# A helical minibinder against a bacterial DUF4351 protein

The starting design was a 94-residue minibinder that laid two of its helices against a bacterial DUF4351 domain-containing protein.

Target: MPYLSTIERMAIKRGFEKGRSEGRSEGRSEGQALGQAELLARILRRRFGELPAWAERRLAQATSVQLEGWTDRVLDAATLEAVFD

Starting design: MSAADSLMRDVEEIFRRYLRRAQRADDPDEVEDILRRADRVFSLFRRLFRRLRPRASPAAARRKDRAFRRERPRFRRYRRRLLRALRRRRRRAR

Structure prediction before any mutation:
């Protein structure tokens, strides 16, 4: 537990639920996105402070394409919400 | 500390954590997943770093480019250690 972020814990829970219905291939794609989400979360925390639960859930559930789009806004957005638009 | 310096530190901390997890893992699938995450983290780092380059002066931009070039060998070292850990786990699973 001390080695897992909140985002990773949420992603593991979601992957367990999806693994019961969707299989291994989907879990591998989500694992790759999790690393990107962890980096983005560090940047967001630096800019906006502690992340609310809704933001952590969005990051934990995100695809790589979503994360890339949010990353495009993370440096210039005025608010946390604007990053996720 | 500059935004680019903070980003480099963030990436290094993530890679250190990944290496520790891989060294403790028994399951080669977990180590392989960590390796894929590390590759994706470095890919995102490259894209973000380009956007964080200073616009104010060419000298500042050159300093950041030199620092970034030093990060690639560091990533390769982490990646090589992750690969070694993966190979050891696969050998034990045979």
């Amino acid at each position: 537990m001390p080695y897992l972020s909140t985002i990773e814990r949420m992603a593991i829970k979601r992957g367990f639920e999806k693994g019961r219905s969707e299989g291994r291939s989907e879990g591998r794609s989500e694992g790759q996105a999790l690393g990107q989400a962890e980096l983005l979360a560090r940047i967001l925390r630096r800019r906006f402070g502690e992340l609310p639960a809704w933001a952590e859930r969005r990051l934990a559930q995100a695809t790589s394409v979503q994360l890339e789009g949010w990353t495009d806004r993370v440096l210039d957005a005025a608010t946390l919400e604007a990053v996720f638009d | 500390m500059s935004a680019a310096d903070s980003l480099m530190r963030d990436v290094e901390e993530i890679f250190r954590r990944y290496l520790r997890r891989a060294q403790r893992a028994d399951d080669p699938d977990e180590v392989e997943d960590i390796l894929r995450r590390a590759d994706r983290v470095f890919s995102l780092f490259r894209r973000l770093f380009r956007r964080l380059r200073p616009r104010a002066s060419p000298a500042a931009a050159r300093r950041k480019d030199r620092a970034f070039r030093r990060e690639r060998p560091r990533f390769r070292r982490y990646r090589r250690r992750l690969l070694r850990a993966l190979r050891r786990r696969r050998r034990r699973a045979r």

On binder helix 1, L7, V11 and I14 gathered around the target's L39, while D10 paired with target R46. Helix 2 ran from target G31 and G35 to T71 and L75, with arginines reaching the target's acidic E8, E68, D72 and D76. Every structure and outcome here came from prediction, and none from the bench. Each design was compared with the parent sequence, meaning the best one up to that point.

## Along helix 2 and toward the target's E8

The V41->F, R47->I variant seemed, by prediction, to bind far less strongly than the parent sequence. Binder V41 had rested on target G35, and R47 had formed salt bridges with target E68 and D72. The variant could not be placed reliably, so its contacts were unknown. A phenyl ring may have crowded the helix at G35, but the two substitutions could not be separated.

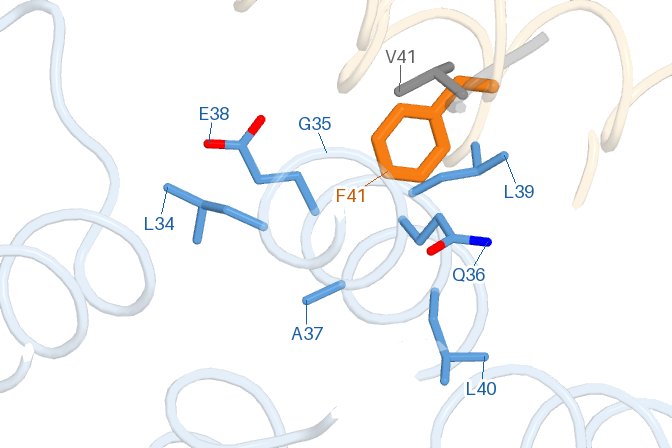
V41->F laid onto the earlier design's pose near target G35, Q36 and L39, with the old side chain gray, the new one orange and target residues blue. Only one of the repeated predictions is pictured each time, with dashes for its possible hydrogen bonds; some don't hold up in repeat predictions, and the text doesn't count them.

Next came R21->Y with R37->Y, and the result was a looser predicted binder. Both binder arginines had paired with target E8. Y21 only grazed target L4, Y37 lay against target G31 and Q32, and binder Y18 lost its hydrogen bond to target E38. Leaving E8 without a positive partner plausibly contributed.

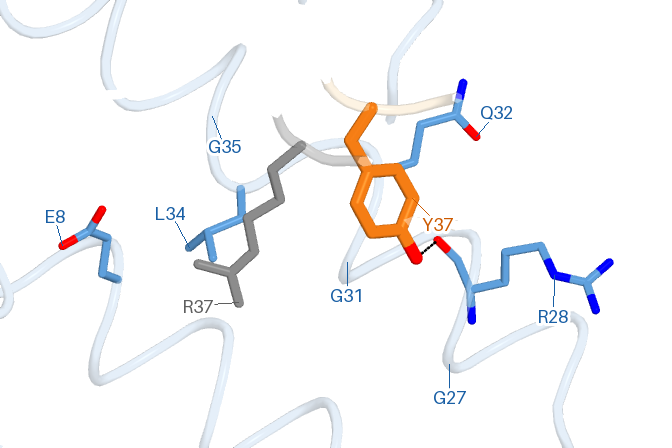
R37->Y near target E8, G31, Q32 and L34.

Variant L52->I showed essentially no change in predicted affinity, and the parent sequence stayed. The binder's leucine had leaned on target L75, whereas isoleucine, branched closer to the backbone, only brushed it. Close contact there apparently mattered little.

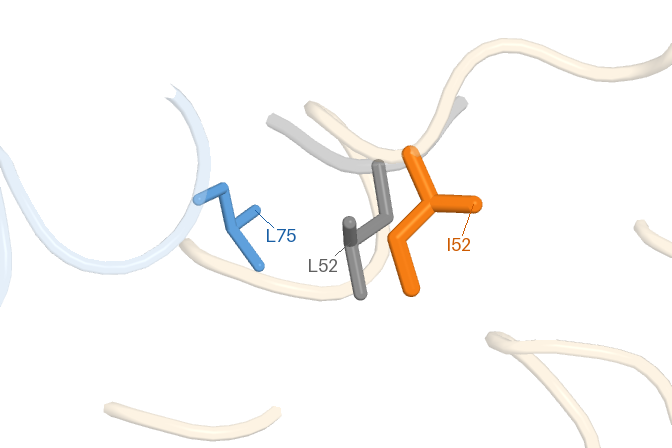
L52->I beside target L75.

## The surface around the target's Q36 and L39

For I14->L with R47->Y, the computed verdict was beneficial, and this design became the parent sequence. Binder L14 kept contact with target L39 and traded R42 for E38. Y47 gave up the arginine's salt bridges, but set its ring against target T71 and hydrogen-bonded to D72. Binder V41 also reached target L39 as L7 and V11 slipped off it. Better packing may have outweighed the lost charge pairs, though neither substitution could claim the gain alone.

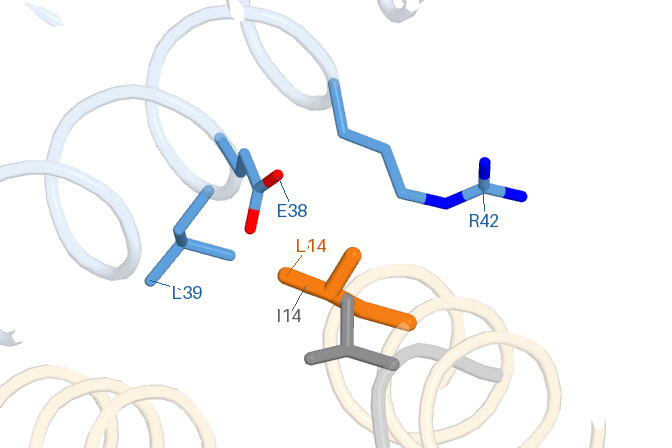
I14->L among target E38, L39 and R42.

The R40->G variant appeared to bind more strongly in the prediction, and it was carried forward. The binder's arginine had lain across target Q32 and Q36, hydrogen-bonding to the latter, while glycine hardly met that surface. Yet binder L7 and V11 regained target L39, and binder R36 reached target G31. Glycine usually costs helix stability, so I suspect that removing a bulky side chain let the helices seat better.

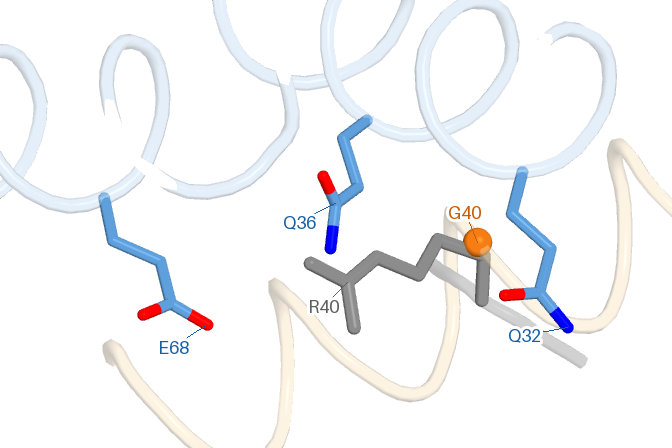
R40->G facing target Q32, Q36 and E68.

Combining E13->D, R36->S and L44->F produced a looser modelled binder. Binder D13 kept the salt bridge to target R42, and S36 still met target R28 and G31. F44 retained target Q36, L39 and T71 but exchanged L40 for L67, and binder S43 lost its hydrogen bond to Q36. The ring may have fitted the leucine's site poorly, although the other substitutions could have contributed.

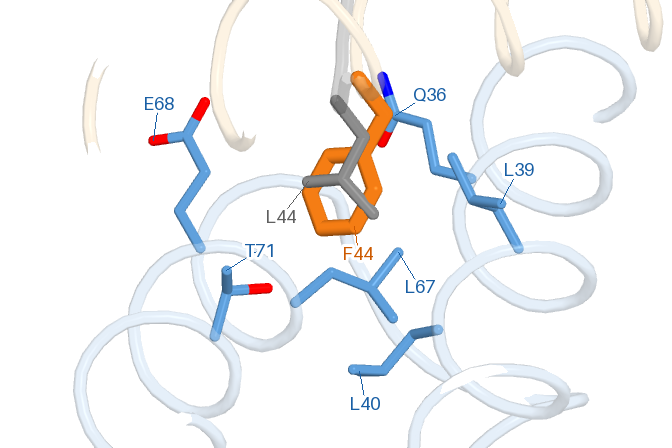
L44->F among target Q36, L39, L40, L67 and T71.

Variant G40->P, L44->Q, F45->M suffered a large loss in predicted affinity. Binder G40 and F45 had only skimmed the target, whereas L44 had nestled among target Q36, L39, L40 and T71. No trustworthy arrangement emerged for the variant. Proline disrupts helices and glutamine is a poor match for a leucine-lined patch, so either could have been responsible.

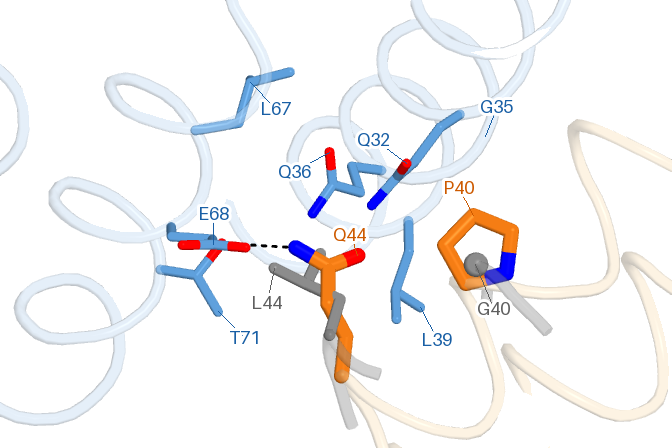
L44->Q and G40->P near target Q32, Q36, L39 and T71.

## The polar rim and the patch at the target's I43

For R37->A, the predicted effect was inconsequential. The binder's arginine had bridged to target E8 and E38 and covered G31, L34 and G35; alanine made only glancing contact with target G31, Q32 and G35. Binder R21 still paired with E8, which may explain why so much could be given up.

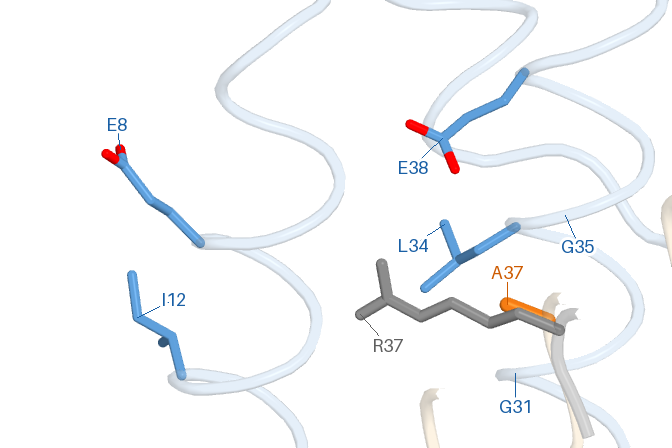
R37->A near target E8, G31, L34, G35 and E38.

The E13->F, G40->A variant seemed, as modelled, to bind about as strongly as the parent sequence. Binder F13 replaced a salt bridge to target R42 with packing against it, and A40 touched target Q32. The S43 hydrogen bond to target Q36 disappeared again, so it was evidently dispensable. There appeared to be room for a methyl group at binder position 40.

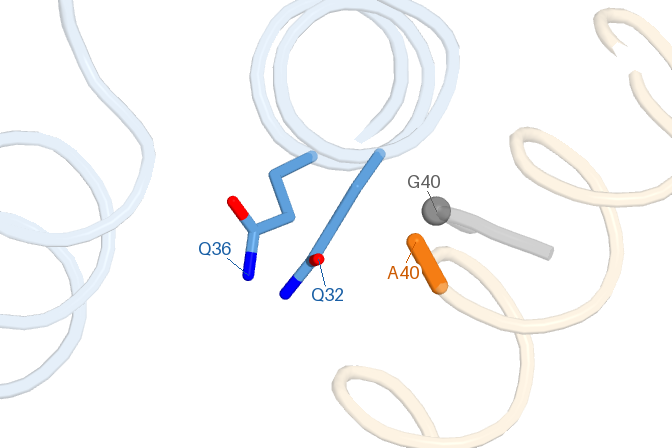
G40->A beside target Q32 and Q36.

With E13->Y, R21->I and L48->V, the design was expected to be about as tight a binder as the parent sequence. Binder Y13 lay against target R42, and I21 lost the salt bridge to target E8, which binder R37 continued to engage. V48 merely grazed target I43 and T71, where leucine had contacted T71 and L75. The contacts did not explain why that retreat cost so little.

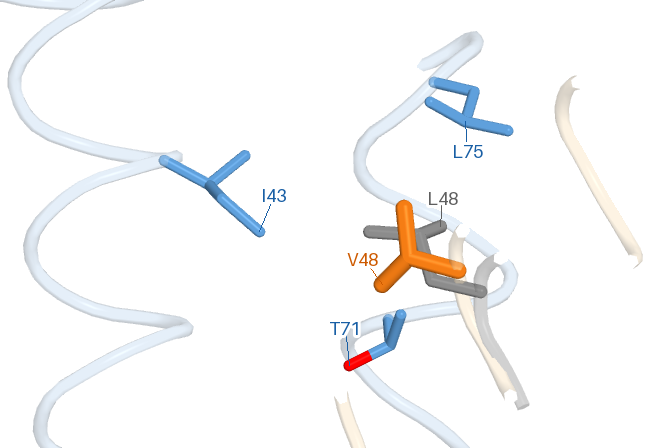
L48->V near target I43, T71 and L75.

## The target helix carrying T71 and L75

Variant Y47->H, L48->Y, L52->I brought a gain in predicted affinity and became the parent sequence. Binder H47 kept the hydrogen bond to target D72 and added one to the backbone of E68. Y48 spanned target I43 as well as T71 and L75, while I52 stayed on L75. The larger ring at 48 may have covered this hydrophobic patch more fully, but the gain belonged to the combination.

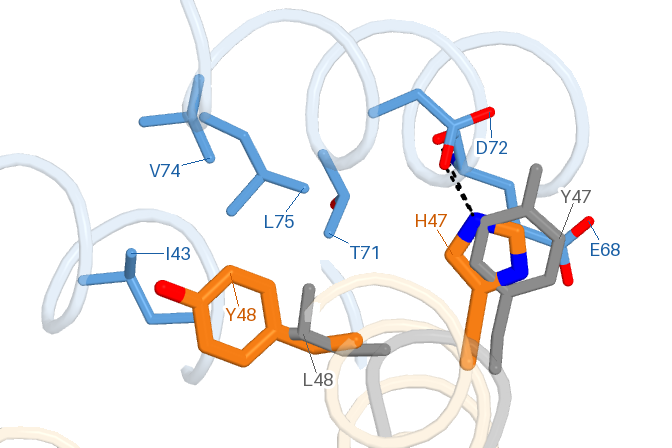
Y47->H and L48->Y against target I43, E68, T71, D72 and L75.

The reversal H47->Y was computed to be inconsequential. The binder's tyrosine lost the backbone hydrogen bond to target E68, but still lay against E68 and T71 and bonded to D72. Either polar ring served, so histidine was unlikely to have driven the preceding gain.

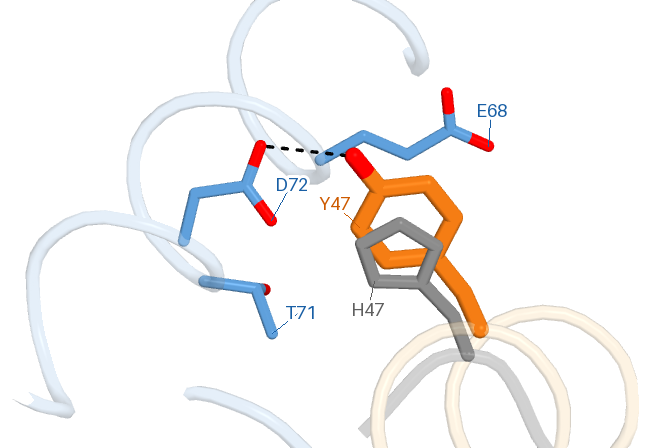
H47->Y beside target E68, T71 and D72.

## Across both binding helices

The R36->N variant looked, in the prediction, about as strong a binder as the parent sequence. Asparagine kept the arginine's contact with target G31 and added R28, while binder R37 switched its salt bridge from target E8 to E38. Position 36 did not seem to need a charge.

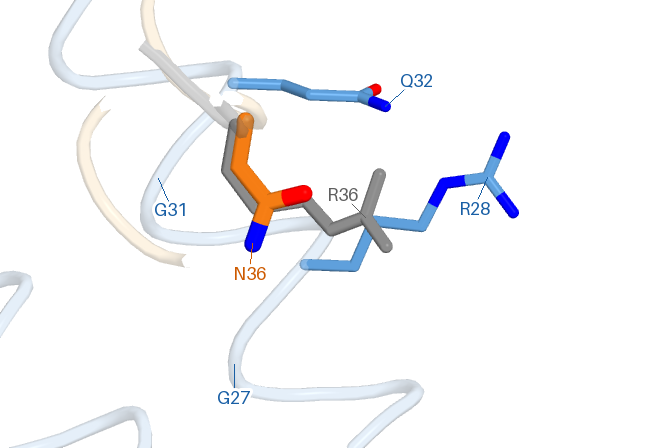
R36->N near target R28, G31 and Q32, with the old binder laid onto the new pose.

Together, L14->V, G40->R and Y48->L gave a far looser predicted binder. Binder V14 no longer reached target E38, L48 lost target I43, and binder L7 came off target L39. R40 hydrogen-bonded to target Q36 and paired with E68, to no net benefit. This fitted the earlier evidence against arginine at 40, although the shortened side chains may have shared the cost.

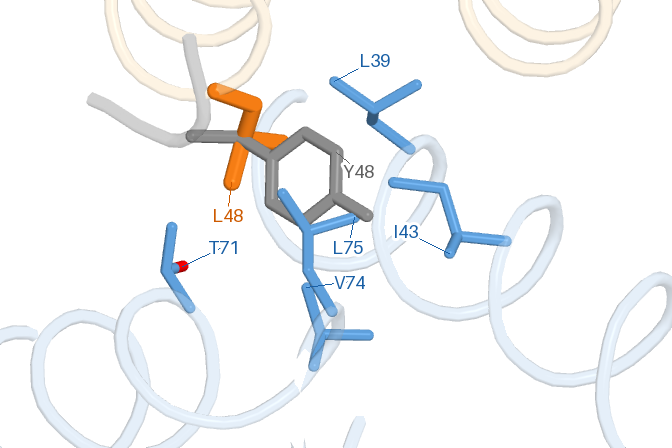
Y48->L near target I43, T71 and L75.

Variant R21->V, R37->L, H47->Q showed a loss in computed affinity. Binder Q47 reproduced the histidine's contacts, but V21 had no lasting contact with the target and L37 met only target L34. Once again target E8 had lost both arginines, and the bond from binder Y18 to target E38 went too. Removing either arginine had been tolerated, suggesting that they backed each other up.

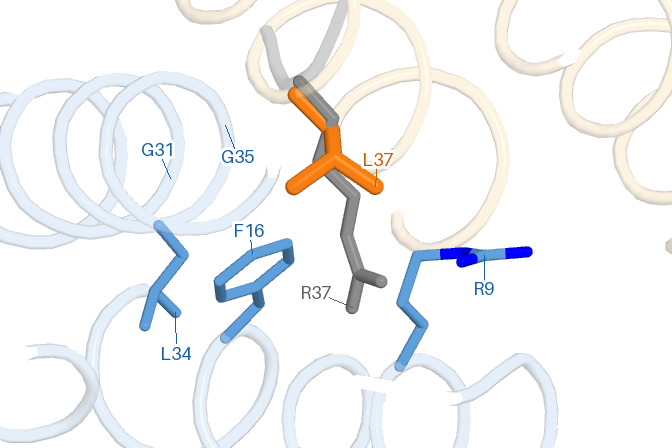
R37->L near target G31, L34 and G35, with the old binder laid onto the new pose.

For V41->Q with H47->Y, the predicted verdict was strongly detrimental. Binder Q41 kept target L39 but lost the valine's contact with G35, while Y47 sat as it had before. Since H47->Y alone had been neutral in this same parent sequence, glutamine was the likely cause. A longer, polar side chain probably suited this close, nonpolar spot badly.

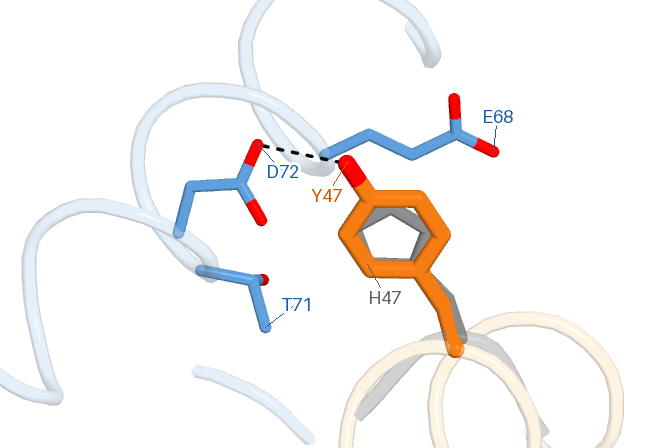
H47->Y against target E68, T71 and D72.

## Helix 3 and the target's R42 and R46

The F68->Y, P73->R variant seemed, by prediction, to bind about as well as the parent sequence. Both positions lay on binder helix 3, and neither held a persistent contact with the target before or after, which probably explained the indifference.

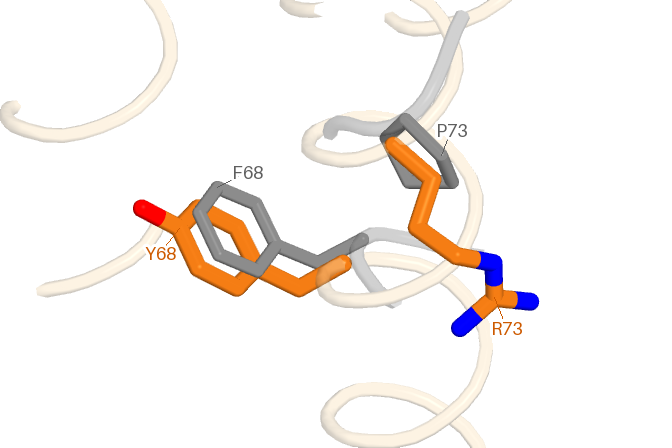
F68->Y and P73->R, with no target residue close enough to be drawn.

The design with D10->E, R36->N and Y48->L was modelled as about as tight a binder as the parent sequence. Binder E10 kept the salt bridges to target R42 and R46 and lay more closely along R46. N36 again met target R28 and G31, and L48 lost target I43. Either the tyrosine mattered less than it had seemed, or the other substitutions made up for it.

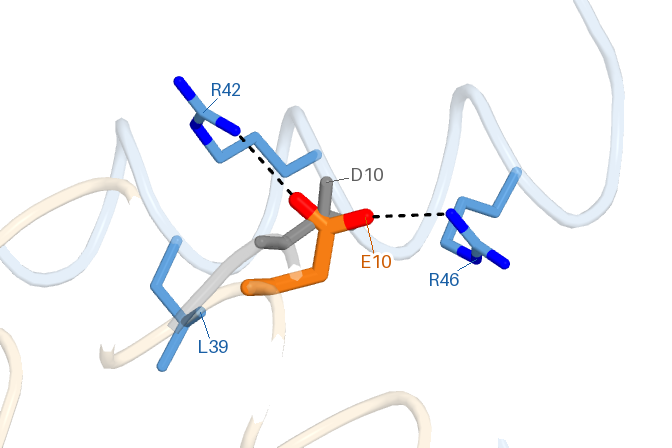
D10->E near target L39, R42 and R46.

## What the target wants from a binder

The best design carried I14->L, R40->G, R47->H, L48->Y and L52->I. It was predicted to bind far better than the start, with a confidently modelled interface.

Final design: MSAADSLMRDVEELFRRYLRRAQRADDPDEVEDILRRADGVFSLFRHYFRRIRPRASPAAARRKDRAFRRERPRFRRYRRRLLRALRRRRRRAR

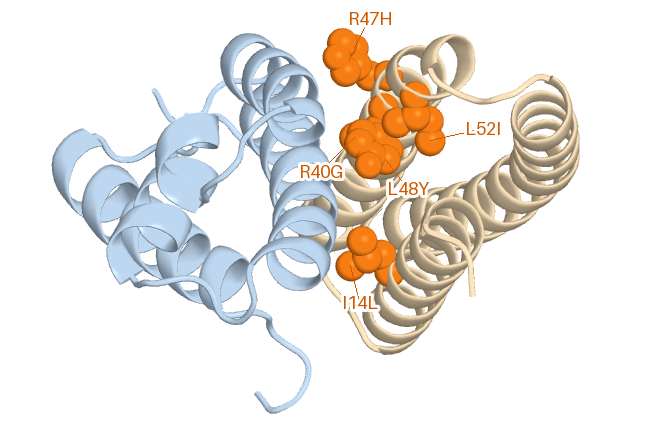
The final complex, with the target pale blue, the binder pale orange and side chains that differ from the start as orange spheres.

The predictions favored an aliphatic core around target L39, built from binder L7, V11, L14, V41 and L44. They also favored a small residue at binder position 40, opposite target Q32 and Q36: glycine gave the only gain traced to a single substitution, and alanine appeared acceptable. At binder 47, histidine or tyrosine could rest on target T71 and hydrogen-bond to D72. Hydrophobic side chains at 48 and 52 covered target L75, with Y48 extending to I43, though its individual benefit remained uncertain.

Around the rim, the favored designs kept an acid at binder 10 for target R42 and R46, and an arginine at 21 or 37 for target E8. Binder positions 13 and 36 seemed permissive. The predictions argued against arginine at 40, glutamine at 41 and removing both partners of E8. Proline at 40, phenylalanine at 41, and phenylalanine or glutamine at 44 also looked risky, although each was seen only alongside other substitutions.